The target is a TonB C-terminal domain-containing protein from Flavobacterium, possibly a single domain of it: MKKFFTFLVLLVSFAGFSQLGGEDEVYLGGEITNPKFQGGDVTNFHKYVREHFDMSKLEKPGKMVATFTVSETGTIENLRLTEFIGPTSAQEFIKIIKAAPKWEPAKKAGKPYAIKITLPLVFQKG

The starting design is a minibinder of 63 residues: SKETAEIYADLLSMLINAFINLAKEVIKKGSATEEEMEELKELSRDIPTRSKYLLDEIEEYLN

Backbone model:
């Protein structure tokens, strides 16, 4: 029941930093644009997760944290959960993230740019 | 249960793959940012812990 995601998202850790560390930081700040999901920022992805998460799979209220890279082609790579409620809830969360449409990649100096996303979500049972 | 053990195996596999991919990237370029080193350290600490959780679930399933 998607409605039970009424209490949502306390933290969005959305750092405009690069997985291509060690390369040039000669650019002035603000030259990296954040990736987009379905024409919006990361809150669109939170809505996507909220709409698709099967609440019968939520073992208890809590927080899960997914970390992944949005690649230069908008695909998700290196997905892992750095924090999860339990195995059933983790499996549902992973399934939803993996099934997501492609992102619009981040850009650096106008070029697509792979960037790491850390995505905390709080799940509350109504 | 068998399903629970399989899920923990998948979770560990994802963690190990991320660690190896990051390690290979760092080795290839010959350098690591502070963030990359911190991530390598975190993954290096987390993998043994997740391995123990998986083993515990396997033992519970087999009993």
């Amino acid at each position: 029941m998607k409605k039970f995601f009424t209490f949502l998202v306390l933290l969005v850790s959305f750092a405009g930093f690069s997985q291509l560390g060690g390369e040039d930081e000669v650019y002035l700040g603000g030259e990296i644009t954040n990736p987009k999901f379905q024409g919006g920022d990361v809150t669109n992805f939170h809505k996507y997760v909220r709409e698709h998460f099967d609440m019968s799979k939520l073992e208890k209220p809590g927080k899960m944290v997914a970390t992944f890279t949005v690649s230069e082609t908008g695909t998700i790579e290196n997905l892992r959960l750095t924090e999860f409620i339990g195995p059933t809830s983790a499996q549902e969360f992973i399934k939803i993230i993996k099934a997501a449409p492609k992102w619009e990649p981040a850009k650096k100096a106008g070029k697509p740019y792979a960037i790491k996303i850390t995505l905390p979500l709080v799940f509350q049972k109504g | 249960s068998k399903e629970t053990a399989e899920i923990y195996a998948d979770l560990l596999s994802m963690l190990i793959n991320a660690f190896i991919n990051l390690a290979k990237e760092v080795i290839k370029k010959g350098s690591a940012t502070e963030e990359e080193m911190e991530e390598l350290k975190e993954l290096s600490r987390d993998i043994p812990t997740r391995s123990k959780y998986l083993l515990d679930e396997i033992e519970e399933y087999l009993n």

At the site, binder helix 1 lays Thr4, Ile7, Tyr8, Leu11 and Met14 along a mostly nonpolar target surface that includes Leu79, Leu81, Phe84, Pro87, Ala90 and Ile94. Binder Leu15, Ala18 and Asn21 continue toward target Arg80 and Asn78. From helix 2, Glu35 pairs with target Lys116, Glu39 with both Lys116 and Arg80, and Arg50 reaches the target backbone at Leu81.

Every structure and binding outcome here comes from computation, not experiment. Each variant is built on the best design so far, called the reference, and compared with it. Changes are always in the binder.

## Variant 1

Glu36 to Ser, Glu39 to Trp and Leu43 to Glu are together predicted to be strongly unfavorable. No reliable pose emerges, so the explanation is an inference from the old contacts. Trp cannot replace the salt bridges from Glu39 to target Arg80 and Lys116, and its bulk may crowd them. Leu43, which only grazes Arg80, may also matter.

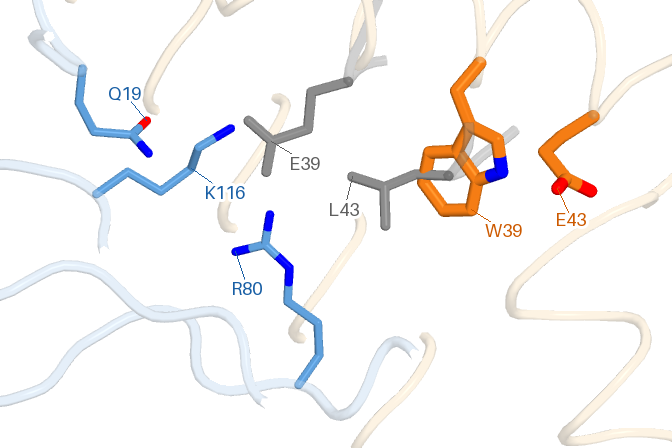
Glu39 to Trp and Leu43 to Glu are overlaid on the reference pose near target Arg80 and Lys116, with old side chains gray, new ones orange and target residues blue. The close-ups each come from a single predicted structure, whose polar contacts are dashed; the text follows the consensus of the predictions, so the two can differ.

## Variant 2

Introduced into this binder, Ile7 to Val with Glu36 to Asn is neutral for predicted binding. The smaller Val still rests on target Pro87 and Gln91, and position 36 has no lasting contact either way. Binder Glu39 loses its bridge to target Lys116 without an evident net cost. The reference stays.

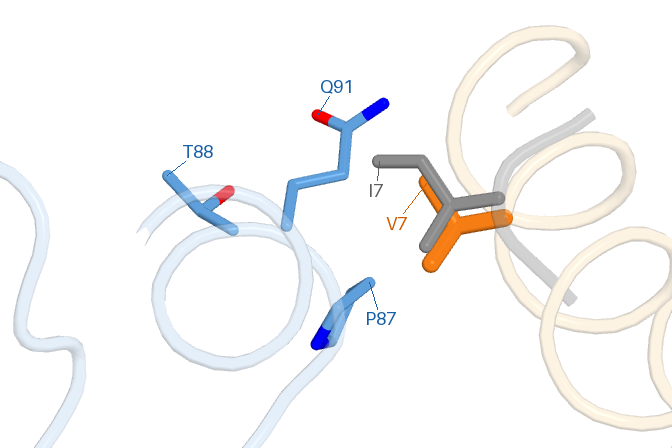
Ile7 to Val is shown beside target Pro87, Thr88 and Gln91.

## Variant 3

According to the prediction, Met14 to Gln and Arg50 to Tyr make the binder much worse at holding the target. In the reference, Met14 lies against target Leu79, Arg80 and Ile94, while Arg50 hydrogen-bonds to the Leu81 backbone and leans on Phe84. Polar Gln probably suits its greasy surroundings poorly, but the new pose is uncertain and either change could be responsible.

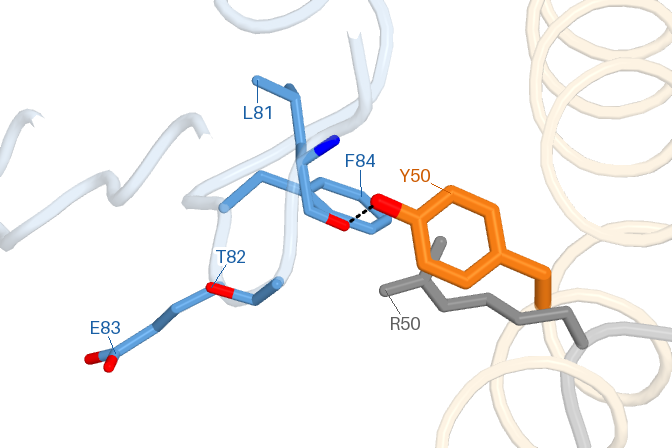
Arg50 to Tyr is shown with target Leu81, Thr82, Glu83 and Phe84.

## Variant 4

With Thr4 to Gln and Lys29 to Gln, the binder is expected to be looser than the reference. Gln4 touches target Pro87 as Thr did, and position 29 stays off the interface. Elsewhere, binder Glu35 loses its bridge to target Lys116. The contacts at the changed positions do not explain the decline.

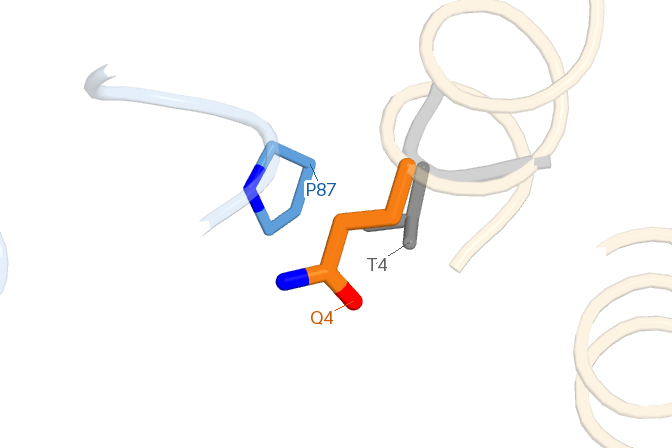
Thr4 to Gln is shown against target Pro87.

## Variant 5

Glu25 to Ile with Leu43 to Ala gives what is modelled as a much worse binder. The complex cannot be placed reliably, and the old contacts say little about why: Glu25 has no stable partner on the target, and Leu43 only brushes target Arg80. Leu43 might help support the binder's own helices.

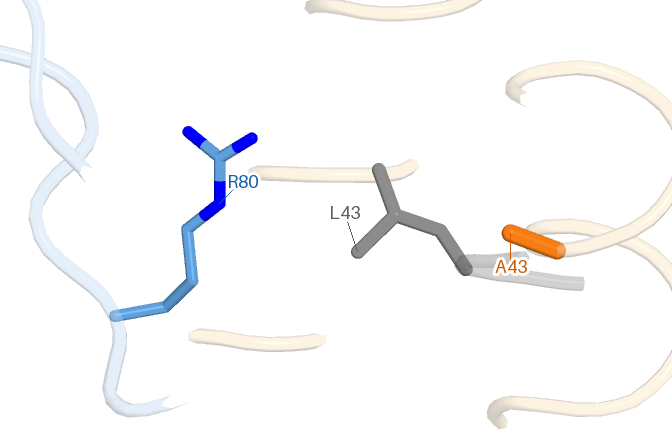
Leu43 to Ala is overlaid on the reference pose near target Arg80.

## Variant 6

Tyr8 to Lys and Ala18 to Gln compute as strongly unfavorable, leaving no dependable pose. The Tyr8 ring covers target Phe84 and Pro87, a nonpolar surface that charged Lys probably matches poorly. Gln18 also needs more room than Ala beside target Asn78 and Arg80, so the cost may be shared.

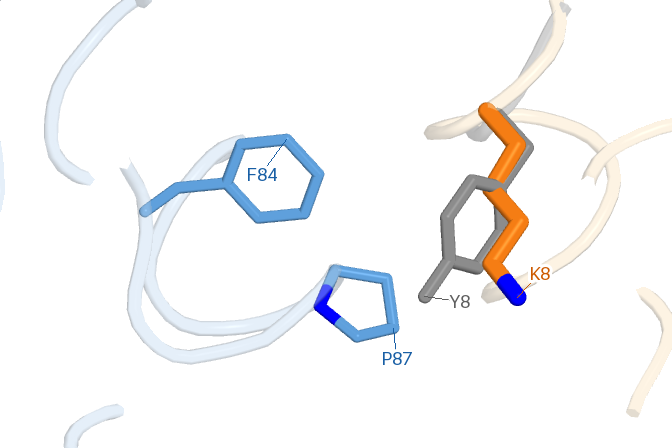
Tyr8 to Lys is overlaid on the reference pose beside target Phe84 and Pro87.

## Variant 7

Introduced together, Ile7 to Val and Leu15 to Asp are a setback for predicted binding. Val7 keeps its contacts, and Asp15 forms a salt bridge with target Arg80 where Leu simply rested against it. The pose shifts, bringing binder Glu42 and Leu43 onto Arg80 as well. However, binder Tyr8 leaves target Phe84, Leu11 leaves Ala90, and Glu35 leaves Lys116. These losses appear to outweigh the new charge pairing.

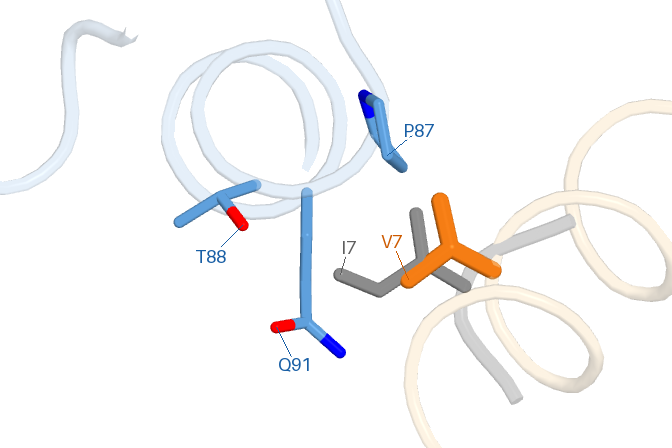
Ile7 to Val is shown near target Pro87, Thr88 and Gln91.

## Variant 8

Ile7 to Val and Leu11 to Val are predicted to make the binder far worse at holding the target, and no trustworthy pose results. Val7 is tolerated in variant 2, which points to position 11. Leu11 nestles among target Leu81, Phe84 and Ala90. Val is probably too short to fill that space, and it also favors a helix less.

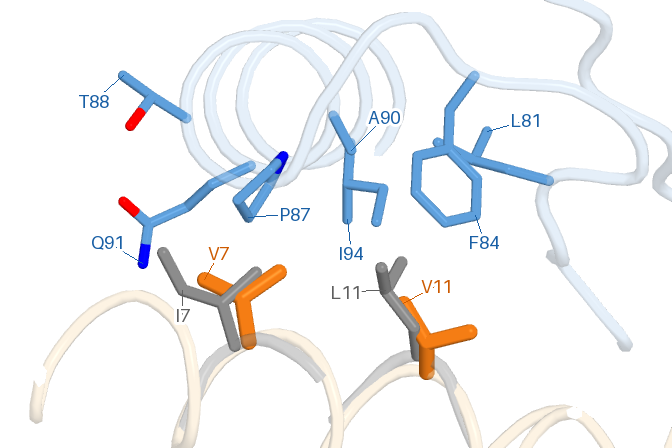
Leu11 to Val and Ile7 to Val are overlaid on the reference pose among target Leu81, Phe84, Pro87, Ala90 and Gln91.

## Variant 9

With Leu15 to Asp and Ala18 to Ile, the binder is expected to be much tighter than the reference. Binder Asp15, Glu42 and Asp46 now form salt bridges around target Arg80, with Leu43 against it, and Ile18 offers more surface than Ala to target Asn78 and Arg80. Binder Asn21, Glu35 and Glu39 give up their links to Asn78, Lys116 and Arg80, respectively.

Asp15 also appears in the weaker-ranked variant 7, so the gain probably depends on Ile18 or on the combination. Both changes carry forward into the new reference.

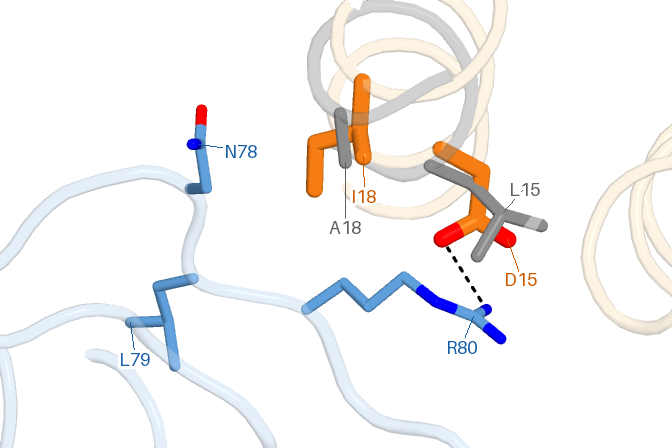
Ala18 to Ile and Leu15 to Asp are shown with target Asn78, Leu79 and Arg80.

## Variant 10

Glu35 to Val with Asp46 to Glu is modelled as a much worse binder. Position 35 has no lasting contact before or after, Glu46 still pairs with target Arg80, and binder Glu39 even regains its bridge there. The contacts do not explain the result, although the longer Glu46 may fit less comfortably among the acids around Arg80.

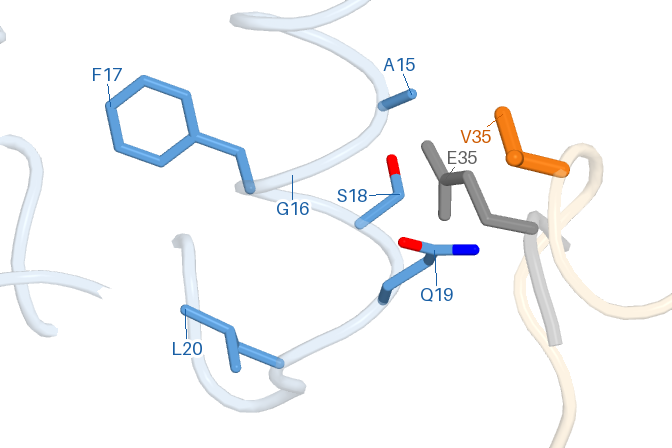
Glu35 to Val is shown near the target stretch from Ala15 to Leu20.

## Variant 11

Thr4 to Val, Glu39 to Asp and Lys52 to Gln are jointly predicted to be favorable. Val4 meets target Pro87 with a methyl in place of Thr's hydroxyl, Asp39 keeps the bridge to target Lys116, and position 52 remains off the interface. Binder Tyr53 also settles onto target Phe84. Better nonpolar packing is a plausible reason, though no change is isolated. All three enter the reference.

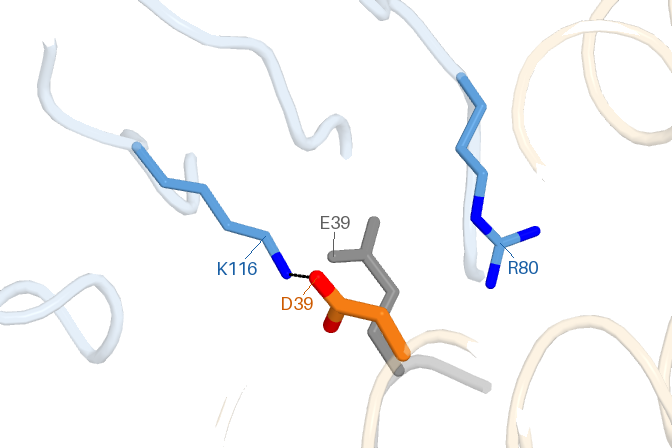
Glu39 to Asp is shown with target Arg80 and Lys116.

## Variant 12

Introduced into this binder, Tyr8 to Ala, Ile18 to Val and Arg50 to Tyr are a large setback for predicted binding. Ala8 no longer reaches target Phe84 or Pro87, while Val18 keeps the same neighbors. Tyr50 retains target Leu81 and Phe84 but loses the hydrogen bond Arg50 makes to the Thr82 backbone. The pose shifts, and binder Asn21 regains target Asn78. Removing the Tyr8 ring is a likely contributor.

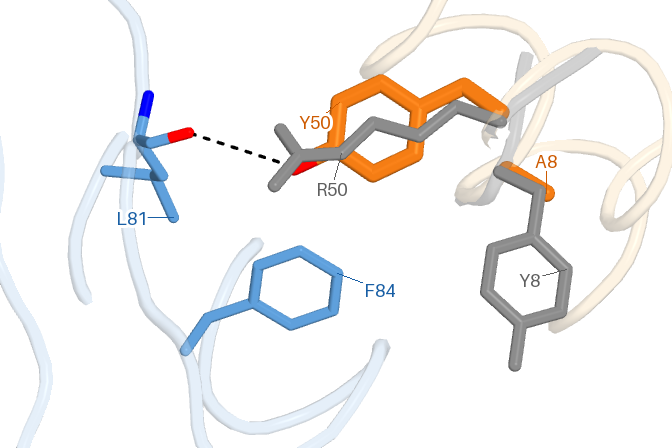
Arg50 to Tyr and Tyr8 to Ala are shown by target Leu81 and Phe84, with the old binder overlaid on the new pose.

## Variant 13

According to the prediction, Met14 to Arg and Ile18 to Ala make the binder much worse at holding the target. Arg14 stays on target Ile94 and gains a hydrogen bond to the Leu79 backbone, but it brings positive charge near target Lys98 and Arg80. Ala18 loses target Asn78 and scarcely reaches Arg80. Repulsion and lost packing may both contribute.

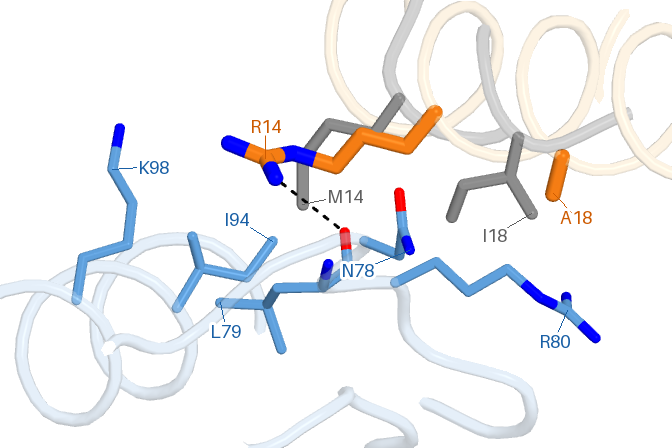
Met14 to Arg and Ile18 to Ala are shown with target Asn78, Leu79, Arg80, Ile94 and Lys98.

## Variant 14

With Ile7 to Val and Asp46 to Leu, the binder is expected to be far looser than the reference, and its placement is unresolved. Leu cannot make the salt bridge from Asp46 to target Arg80. That is the likelier cause, since Val7 is tolerated in variant 2, albeit in an earlier background.

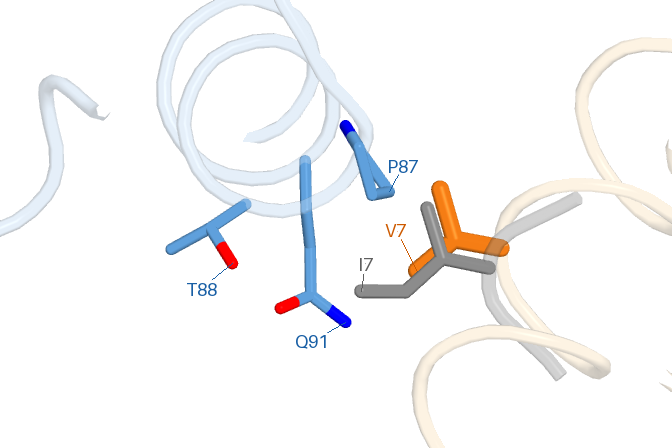
Ile7 to Val is shown alongside target Pro87, Thr88 and Gln91.

## Variant 15

Val4 to Lys, Tyr8 to Met and Glu42 to Thr give a worse binder in the model. Lys4 still touches target Pro87, and Met8 still covers Phe84 and Pro87. Thr42, however, gives up the salt bridge to target Arg80, and binder Tyr53 slips off Phe84. Either loss could account for the decline.

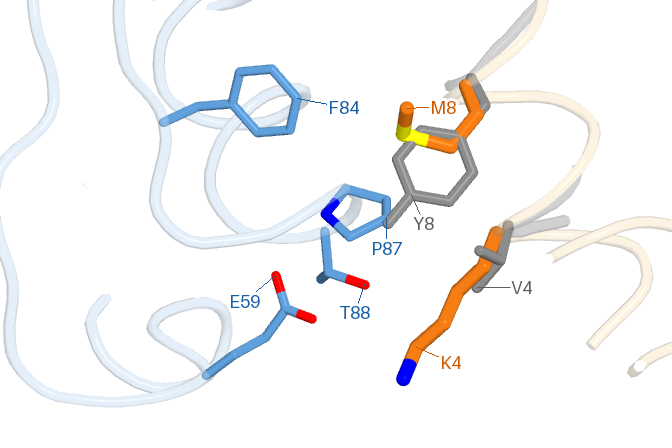
Tyr8 to Met and Val4 to Lys are shown with target Glu59, Phe84, Pro87 and Thr88.

## Variant 16

Thr49 to Lys and Arg50 to Lys compute as favorable. Position 49 makes no lasting contact. Lys50 keeps the hydrogen bond to the target Leu81 backbone and remains near the like-charged Arg80, while dropping the contacts with target Thr82 and Phe84. Nothing in these contacts clearly explains the gain. Both changes are kept.

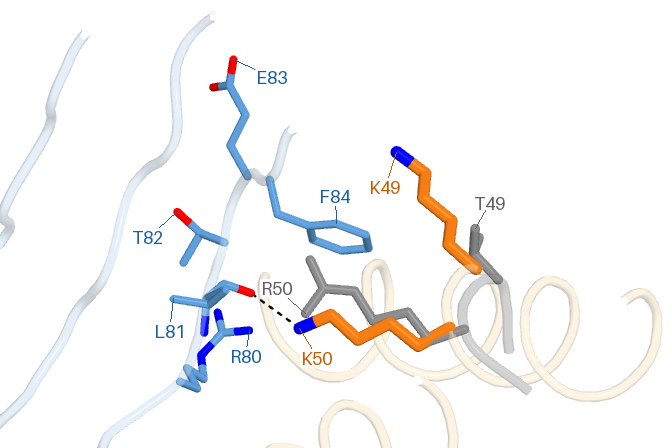
Arg50 to Lys and Thr49 to Lys are shown beside the target stretch from Arg80 to Phe84.

## Variant 17

Introduced together, Tyr8 to Gln and Asp46 to Glu are a large setback for predicted binding, with no reliable pose. Gln removes the ring that covers target Phe84 and Pro87, and Glu lengthens an acid paired with target Arg80. Both echo earlier losses, and their effects cannot be separated.

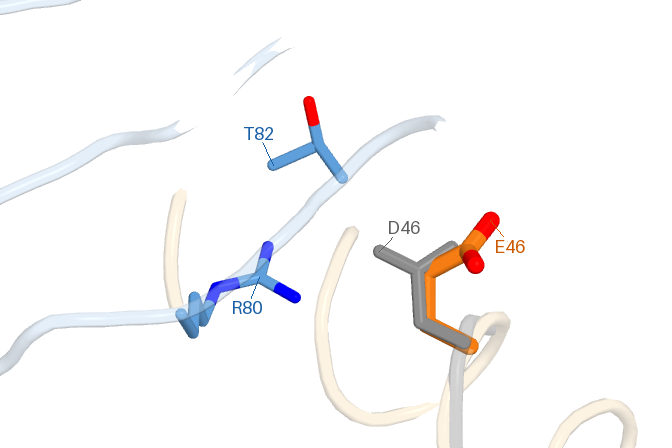
Asp46 to Glu is overlaid on the reference pose near target Arg80 and Thr82.

## What the target wants

The best design is variant 16, predicted to bind far better than the start: SKEVAEIYADLLSMDINIFINLAKEVIKKGSATEEEMEDLKELSRDIPKKSQYLLDEIEEYLN

It carries Thr4 to Val, Leu15 to Asp, Ala18 to Ile, Glu39 to Asp, Thr49 to Lys, Arg50 to Lys and Lys52 to Gln, and its interface is modelled with confidence.

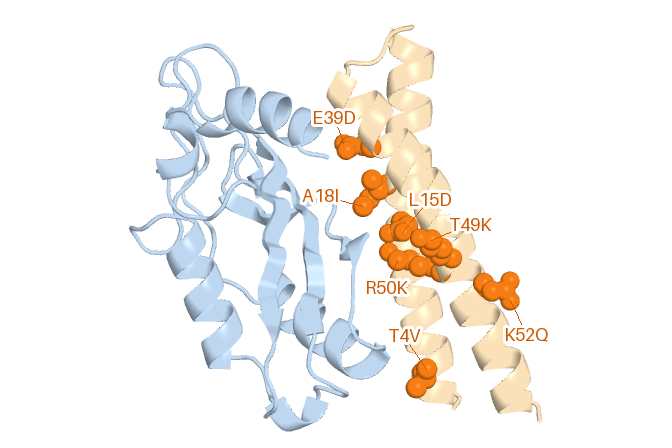
The final complex shows the target in pale blue and the binder in pale orange, with side chains that differ from the start as orange spheres.

The predictions favor a nonpolar binder face over target Leu79, Leu81, Phe84, Pro87, Ala90 and Ile94. Binder Val4, Ile7, Tyr8, Leu11 and Met14 supply it, helped by Tyr53, and Val appears tolerable at 7. They also favor surrounding target Arg80 with acids at binder positions 15, 42 and 46, together with the hydrophobic bulk of Ile18 and Leu43. At the edges, an acid at 39 pairs with target Lys116, and Lys50 donates a hydrogen bond to the target Leu81 backbone.

Because the changes come in groups, preferences at single positions remain inferences. The predictions argue against small or strongly polar replacements for binder Tyr8, shorter side chains at 11, 18 and 43, and polar or positive ones at 14. They also argue against removing the acids at 42 and 46, and even against lengthening Asp46 to Glu.